The target was a response regulator receiver domain-containing protein from Erythrobacteraceae.

Target sequence: MKILIVEDEALIALNIRDVLEDCGHQVVEIADDEPSALLAATHYRPDLALVDMRLAGGDSGLEVARKISAMGVAVIFATGNCPGKLVNEVAIGCLHKPLSDAQIVAGVAIAEAVVSEAPPPPPPPGMHMFQ

Starting antibody Fv, heavy (HC) and light (LC) chains each numbered sequentially: VH: EVQLVESGGGLVQPGGSLRLSCATSGYTISLYINHWMRQAPGKGLEWVAGILALAGLKSYADSVKGRFTISVDKSKNTLYLQMNSLRAEDTAVYYCAREAKRRYSLGLFYIDVWGQGTLVTVSS VL: DIQMTQSPSSLSASVGDRVTITCRASQDINKKLNWYQQKPGKAPKLLIYYADKLQSGVPSRFSGSGSGTDYTLTISSLQPEDFATYYCQQDNIGPLTFGAGTKVEIK

Modelled complex:
């Protein structure tokens, strides 16, 4: 899949990228704020975005997710505080930080099943699904 | 029943201006990506511009950048294309189009509804 | 920008023939390819999206295939209403780009 990472902590973003590329996914961009995330989503038209709730300059990951999901981009949150079920129209689910490599792989495998209209595998520990 | 109806086409001189309208119904225009496409007489399809009003995002083909402006009036559910500094090569049928949206069908960015088109002729 | 090379530019066929139209992208487009039908004086109509998914209301004689850079539209048994121009279009990366079209004519 083509994946956008929206994360303002560079070491976290680079680790997520390395894990996903080792699985054969393409990370099209790492964005750290709302303007860069929206430009990347428009230009690269990714299948999935991994979105942190807090971004550079105080930008909101929830607002990024609302806007890019309106484009048809799948969203998984990757955050220390997963939002409640009120965001189920915006995102597939939420990965609770800190993230292990196994949680990243499993979360993205669920997104790949959803994008492909296939039955998703069960979520890993630390992942909250929005139905 | 989603419907898109273009209007505002006509004959205009080179260097002139024209504003196209696309009246939409059956969906909330600001929640979808909407496009202008064009087709010169006897030629193929060309993408002109796109807008996602919810995100404040606009994009333009290089051939029209700086001359054309895409916009949405949410209260009228209407898409616009302001065309300035028109050239003979802008002569075409202009279509408005809606990009499909599915909550979890990501990576599926296809045009599922087109208007019937409005002709713009740029001629001396 | 991604260039879409569509072939042939035109073809002649009889009712009942199997018709194959090809489209090649200048780079891998991850099956992000759509097919449209356009009849003279009419708006384009979506046939196939995501390389091989049939749009609702489109006859099953239309099918799509392909991956990477090479894609194919097939009409298994050509009908009188299928004489039209067909366009491929990529949506993998902006700007959106179309093939030049394939005109399918009566033989």
């Amino acid at each position: 899949m083509k994946i956008l990472i929206v994360e303002d902590e560079a070491l976290i973003a680079l680790n997520i990228r390395d894990v996903l590329e080792d699985c054969g996914h393409q990370v099209v961009e790492i964005a750290d704020d709302e303007p860069s995330a929206l430009l990347a989503a428009t230009h690269y038209r990714p299948d999935l975005a991994l979105v942190d709730m807090r971004l550079a300059g105080g930008d909101s990951g929830l607002e990024v997710a609302r806007k890019i999901s309106a484009m048809g981009v799948a969203v998984i949150f990757a955050t220390g505080n997963c939002p409640g079920k009120l965001v189920n129209e915006v995102a597939i689910g939420c990965l609770h930080k800190p993230l292990s490599d196994a949680q990243i792989v499993a979360g993205v495998a669920i997104a790949e099943a959803v994008v492909s209209e296939a039955p998703p595998p069960p979520p890993p520990p630390g992942m909250h699904m929005f139905q | 029943e989603v419907q898109l109806v273009e209007s505002g086409g006509g004959l205009v001189q080179p260097g002139g201006s024209l504003r196209l309208s696309c009246a939409t119904s059956g969906y909330t225009i600001s929640l979808y990506i909407n496009h202008w496409m064009r087709q010169a007489p006897g030629k193929g399809l060309e993408w002109v511009a796109g807008i996602l009003a919810l995100a404040g995002l606009k994009s333009y083909a290089d051939s029209v950048k700086g001359r054309f402006t895409i916009s949405v009036d949410k209260s009228k559910n209407t898409l616009y294309l302001q065309m300035n500094s028109l050239r003979a090569e802008d002569t075409a049928v202009y279509y408005c189009a809606r990009e499909a949206k599915r909550r979890y069908s990501l990576g599926l960015f296809y045009i599922d509804v087109w208007g019937q088109g409005t002709l713009v002729t740029v001629s001396s | 920008d991604i260039q879409m090379t569509q072939s042939p530019s035109s073809l002649s066929a009889s009712v009942g023939d199997r018709v194959t139209i090809t489209c090649r992208a200048s780079q891998d487009i991850n099956k992000k390819l759509n097919w449209y039908q356009q009849k003279p004086g009419k708006a384009p109509k979506l046939l196939i999206y995501y390389a091989d998914k049939l749009q609702s209301g489109v006859p099953s004689r239309f099918s799509g295939s392909g991956s990477g850079t090479d894609y194919t539209l097939t009409i298994s048994s050509l009908q009188p209403e299928d004489f039209a121009t067909y366009y491929c279009q990529q949506d993998n990366i902006g700007p959106l780009t179309f093939g030049a079209g394939t005109k399918v004519e009566i033989k």

All structures and binding changes here were computed, not measured.

The first design combined HC p.Tyr104Gly, HC p.Ser105Pro and LC p.Gly94Thr, and predicted target engagement improved over the starting antibody. In CDR-L3, Thr94 kept glycine's backbone hydrogen bond to target His43 and added further bonds to that residue, helped by its hydroxyl. In CDR-H3, Gly104 gave up tyrosine's hold on target Asn88, Ala91, Ile92 and Val114, while Pro105 only grazed target Gly72. The firmer grip on His43 may have outweighed that loss, though no mutation was tested alone. This design became the parent, the best so far and the base for further mutations.

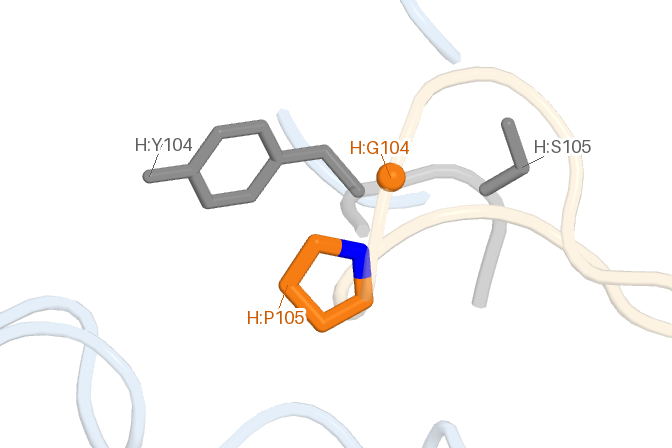
HC p.Tyr104Gly and p.Ser105Pro, with the old binder overlaid on the new pose, old side chains gray and new ones orange; target residues, blue in these close-ups, are too distant to appear. Only one of the repeated predictions is pictured each time, with dashes for its possible hydrogen bonds; only those that persist from model to model count as bonds in the text.

When it came to LC p.Thr94Arg, predicted binding got far worse than the parent's. Threonine had been hydrogen bonded to target His43, whereas arginine yielded no reliable bound structure. A long, positive side chain probably suited this close polar contact poorly, especially near target Arg45.

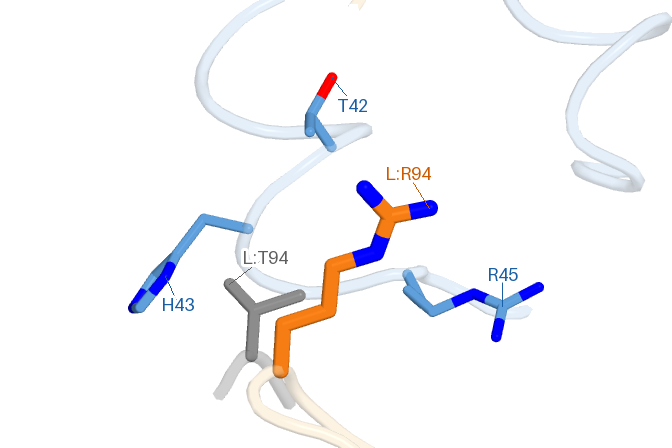
LC p.Thr94Arg with target Thr42, His43 and Arg45.

The predicted binding change for HC p.Leu54Ser was an increase. Both residues at this CDR-H2 position merely brushed target Ala70, and the only new contact put LC Lys32 near the like-charged target Lys2. The contacts did not explain the gain, but Ser54 was carried forward.

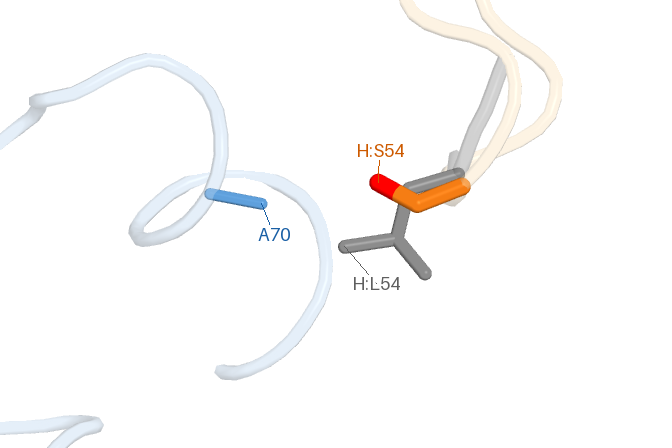
HC p.Leu54Ser with target Ala70.

With HC p.Ala100Val, modelled engagement was reduced relative to the parent. Neither residue made lasting contact with the target. HC Lys101 picked up target Gly72 and LC Asn30 lost target Lys2, so the branched valine may have acted indirectly, by nudging CDR-H3.

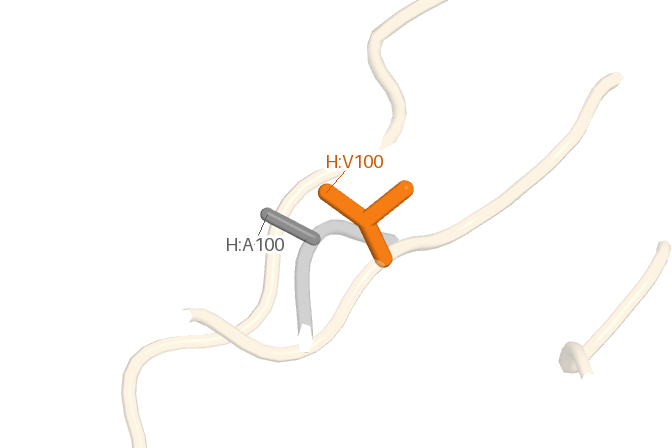
HC p.Ala100Val, with no target residue near enough to show.

As for HC p.Leu52Tyr, p.Lys101Gln, p.Pro105Ile and p.Leu106Ile together, predicted binding got worse. Tyr52 kept leucine's contact with target Met71 but traded packing on Ala70 for a hydrogen bond to the Lys67 backbone. The new CDR-H3 residues only skimmed the target. Meanwhile HC Ala55 lost target Lys67 and HC Leu57 moved from target Met71 to Leu39, suggesting that CDR-H2 sat less well on its helix.

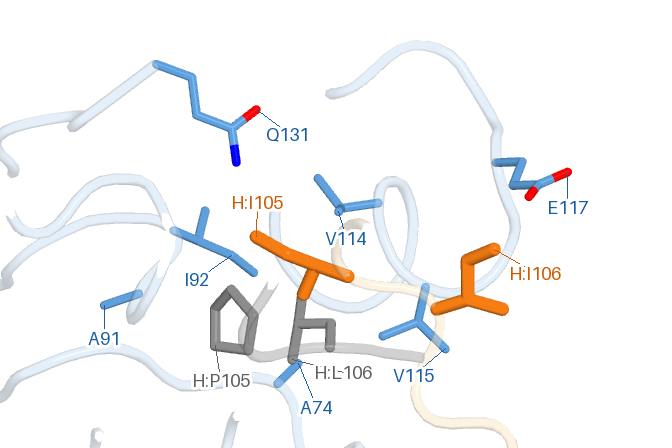
HC p.Pro105Ile and p.Leu106Ile, with the old binder overlaid on the new pose, near target residues including Val114, Val115 and Glu117.

The computed change for HC p.Ser54Ala with LC p.Asn92Thr and p.Leu96Ile was a large decrease in binding, with no dependable pose. In the parent, Ser54 had been peripheral, but Asn92 had hydrogen bonded to target Lys2 and Leu96 had rested against target Arg45. Both LC replacements branch close to the backbone and may have distorted CDR-L3.

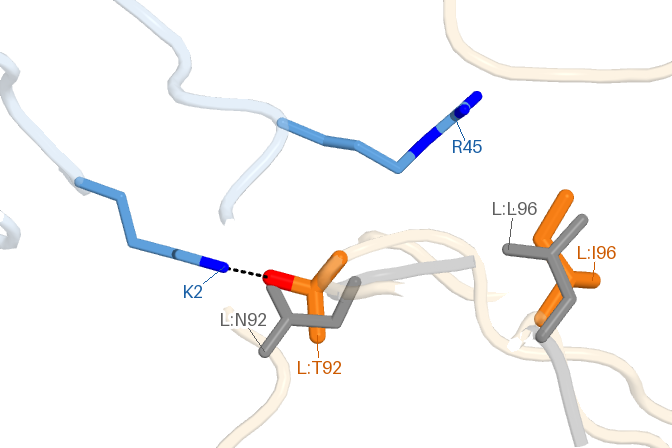
LC p.Asn92Thr and p.Leu96Ile with target Lys2 and Arg45.

For HC p.Leu106Pro and p.Phe109Leu with LC p.Asn92Leu and p.Ile93Met, predicted engagement was greatly reduced. No convincing complex emerged. Phe109 had covered target Met71 and Gly72, Ile93 had lain against target Tyr44, and Leu106 had made only glancing contacts. Losing an aromatic ring, losing the amide facing target Lys2, or constraining CDR-H3 with proline could each have contributed.

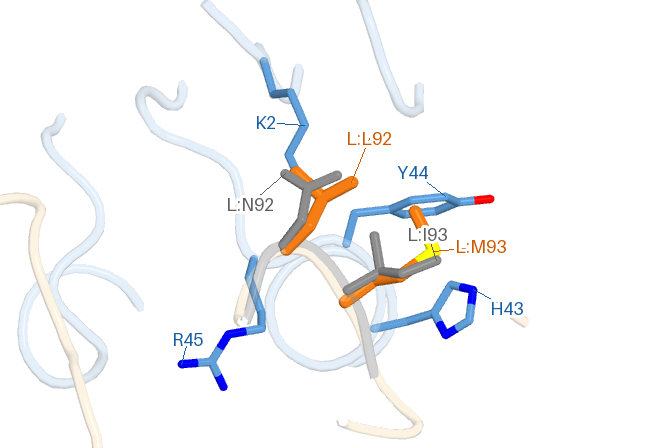
LC p.Asn92Leu and p.Ile93Met with target Lys2, His43, Tyr44 and Arg45.

When it came to LC p.Asp91Ser, predicted binding stayed about where it was. Both residues hydrogen bonded to target Arg45 through their own backbone, which probably explained why the negative charge was dispensable. HC Phe109 lost its contact with target Gly72, and the parent was retained.

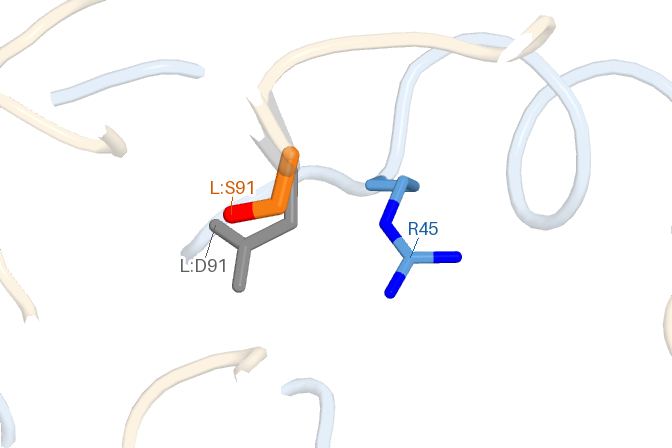
LC p.Asp91Ser with target Arg45.

The modelled change for HC p.Ile33Trp, p.Gly107Leu and p.Phe109Tyr with LC p.Lys32Arg was an increase in binding. In CDR-H1, the broad Trp33 ring kept isoleucine's contact with target Met71 and also reached Thr42. Where glycine had hardly met the target, Leu107 packed against Gly72 and Val73 and hydrogen bonded through its backbone to Asp47. Tyr109 traded phenylalanine's packing on target Met71 and Gly72 for packing on Arg45 and a hydrogen bond to the Met71 backbone. In CDR-L1, Arg32 preserved the salt bridge to target Asp47.

The pose shifted, bringing HC Lys101 onto target Ala70 and Met71 while LC Asp91 lost its bond to target Arg45. Fuller coverage of the surface plausibly drove the gain, and all four mutations passed together into the new parent.

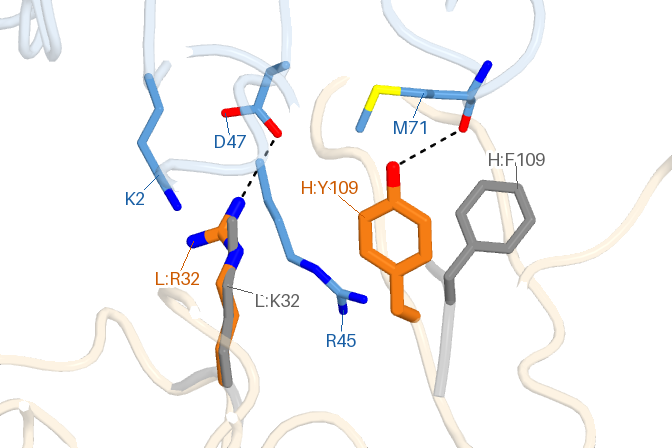
HC p.Phe109Tyr and LC p.Lys32Arg, with the old binder overlaid on the new pose, beside target Lys2, Arg45, Asp47 and Met71.

With HC p.Leu52Ser, p.Leu57Ile, p.Ser59Pro and p.Tyr109Phe, computed engagement fell far below the parent's. Little Ser52 scarcely reached target Ala70 and Met71, where leucine had packed. Ile57 exchanged target Leu38 for Thr42, which Pro59 also contacted and HC Trp33 lost. Phe109, lacking a hydroxyl, dropped the bond to target Met71, and HC Lys101 came away from target Ala70 and Met71. New packing elsewhere apparently could not compensate for the looser hold on this helix.

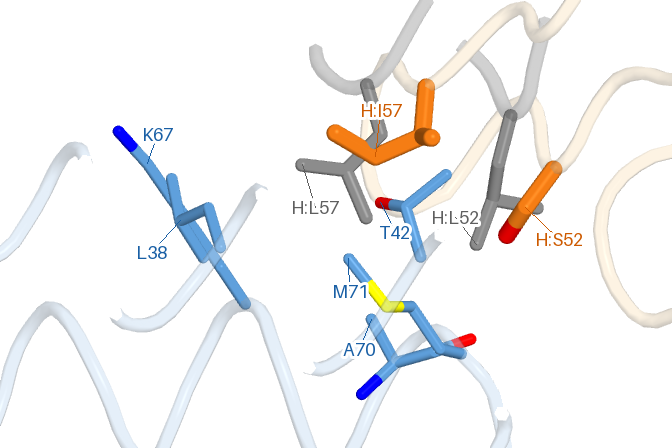
HC p.Leu57Ile and p.Leu52Ser with target Leu38, Thr42, Lys67, Ala70 and Met71.

As for HC p.Arg103Met and p.Leu107Val with LC p.Thr94Tyr, predicted binding got much worse, and the complex could not be placed reliably. Arg103 had packed against target Ala74 and Val115, and Leu107 against Gly72 and Val73. Tyrosine at LC 94 may, like arginine, have been too large beside target His43, though the HC mutations could also have been responsible.

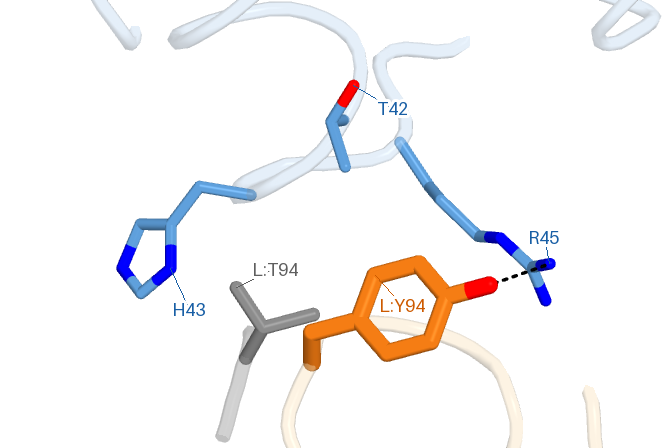
LC p.Thr94Tyr with target Thr42, His43 and Arg45.

The predicted change for HC p.Leu107Tyr with LC p.Asn92Asp and p.Thr94Asn was a steep decrease in binding. In a shifted pose, Tyr107 left target Asp47, Gly72 and Val73 for Ala74, Val114 and Gln131. Asp92 formed a salt bridge with target Lys2, while Asn94 gained a bond to the target Thr42 backbone but bonded less extensively to His43. Attractive new contacts seemingly did not repay the ones they displaced.

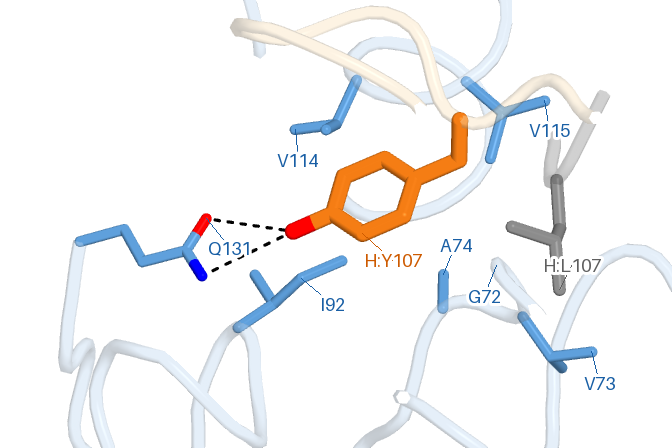
HC p.Leu107Tyr, with the old binder overlaid on the new pose, near target residues including Gly72, Val73, Ala74, Val114 and Gln131.

With HC p.Leu57Arg alone, modelled engagement was sharply reduced. Arginine kept leucine's packing on target Leu38 and Met71 and even added a hydrogen bond to Thr42. However, HC Trp33 lost target Met71, HC Ala55 lost Lys67, and HC Lys101 lost its bond to Ala70. A long, charged side chain in this greasy patch probably unsettled its neighbors.

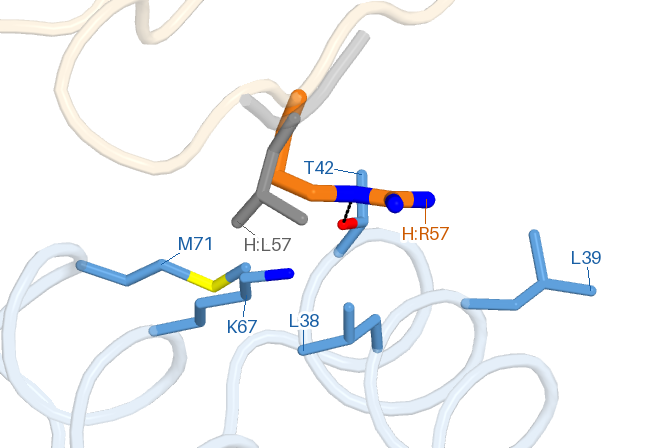
HC p.Leu57Arg with target Leu38, Leu39, Thr42, Lys67 and Met71.

When it came to HC p.Leu106Val and p.Tyr109Ile with LC p.Asn92Trp, predicted binding got worse. The shorter Val106 lost target Met1, and Ile109 still leaned on target Arg45 but no longer bonded to Met71. Trp92 replaced asparagine's side-chain hydrogen bond to target Lys2 with packing on Lys2 and Gln26. Trading polar bonds for nonpolar contact appeared to be a poor exchange here.

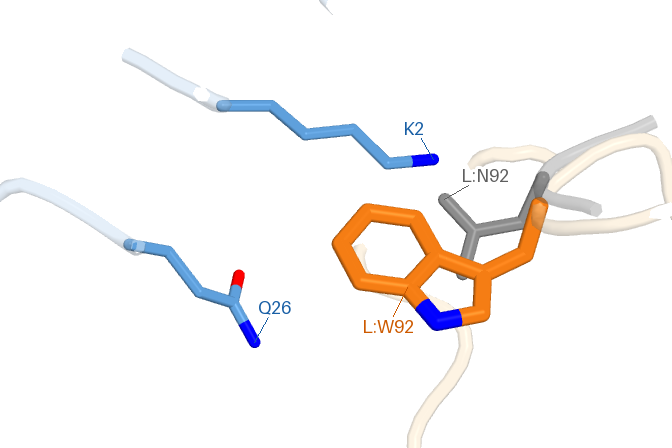
LC p.Asn92Trp with target Lys2 and Gln26.

The computed change for HC p.Leu57Trp with LC p.Arg32Asn and p.Asn92Tyr was a large drop in binding, leaving no trustworthy pose. Tryptophan may have crowded the spot leucine filled between target Leu38 and Met71. Neutral Asn32 could not form the salt bridge to target Asp47, and Tyr92 removed the amide that had bonded to target Lys2. Their separate effects remained unknown.

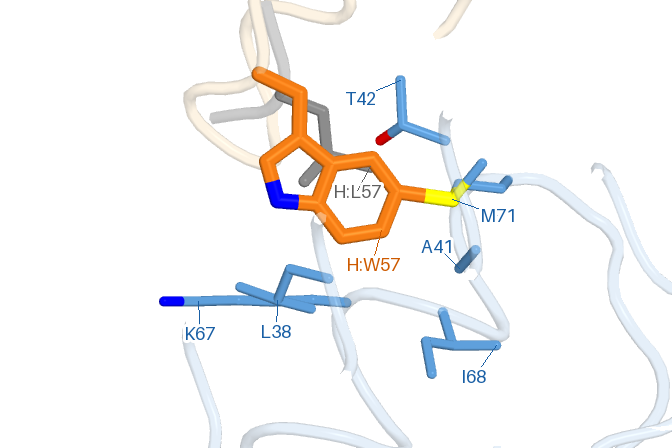
HC p.Leu57Trp with target residues including Leu38, Thr42, Lys67 and Met71.

The best design overall came from the ninth trial, with a confidently modelled interface and far better predicted binding than the start. It carried HC p.Ile33Trp, p.Leu54Ser, p.Tyr104Gly, p.Ser105Pro, p.Gly107Leu and p.Phe109Tyr, plus LC p.Lys32Arg and p.Gly94Thr.

Its sequence was: VH: EVQLVESGGGLVQPGGSLRLSCATSGYTISLYWNHWMRQAPGKGLEWVAGILASAGLKSYADSVKGRFTISVDKSKNTLYLQMNSLRAEDTAVYYCAREAKRRGPLLLYYIDVWGQGTLVTVSS VL: DIQMTQSPSSLSASVGDRVTITCRASQDINKRLNWYQQKPGKAPKLLIYYADKLQSGVPSRFSGSGSGTDYTLTISSLQPEDFATYYCQQDNITPLTFGAGTKVEIK

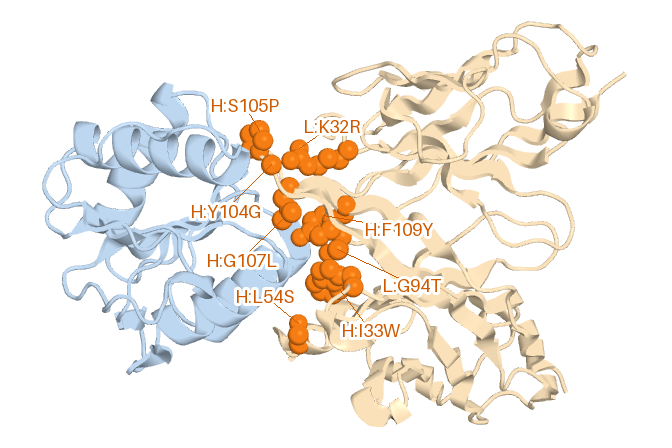
The whole final complex, with the target pale blue, the binder pale orange and side chains that differ from the start as orange spheres.

The predictions favored a binder that covered target Met71 and the nearby Leu38, Thr42 and Ala70 with hydrophobic side chains: tryptophan at HC 33 and leucines at HC 52 and 57. In CDR-H3, they favored leucine at HC 107 against target Gly72 and Val73, and tyrosine at HC 109, with its ring on Arg45 and its hydroxyl available to the Met71 backbone.

Beside that patch, the preferred contacts were polar: a small hydroxyl-bearing LC Thr94 at target His43, LC Asn92 at target Lys2, and a positive residue at LC 32 opposite target Asp47. HC Glu99, never mutated, formed a salt bridge with target Arg45. Many of these preferences rested on grouped mutations and were therefore tentative.

The clearest things to avoid, each tested alone, were arginine at HC 57 or LC 94 and valine at HC 100. More broadly, the predictions disfavored bulk beside target His43 and new contacts bought by loosening the hold around target Met71.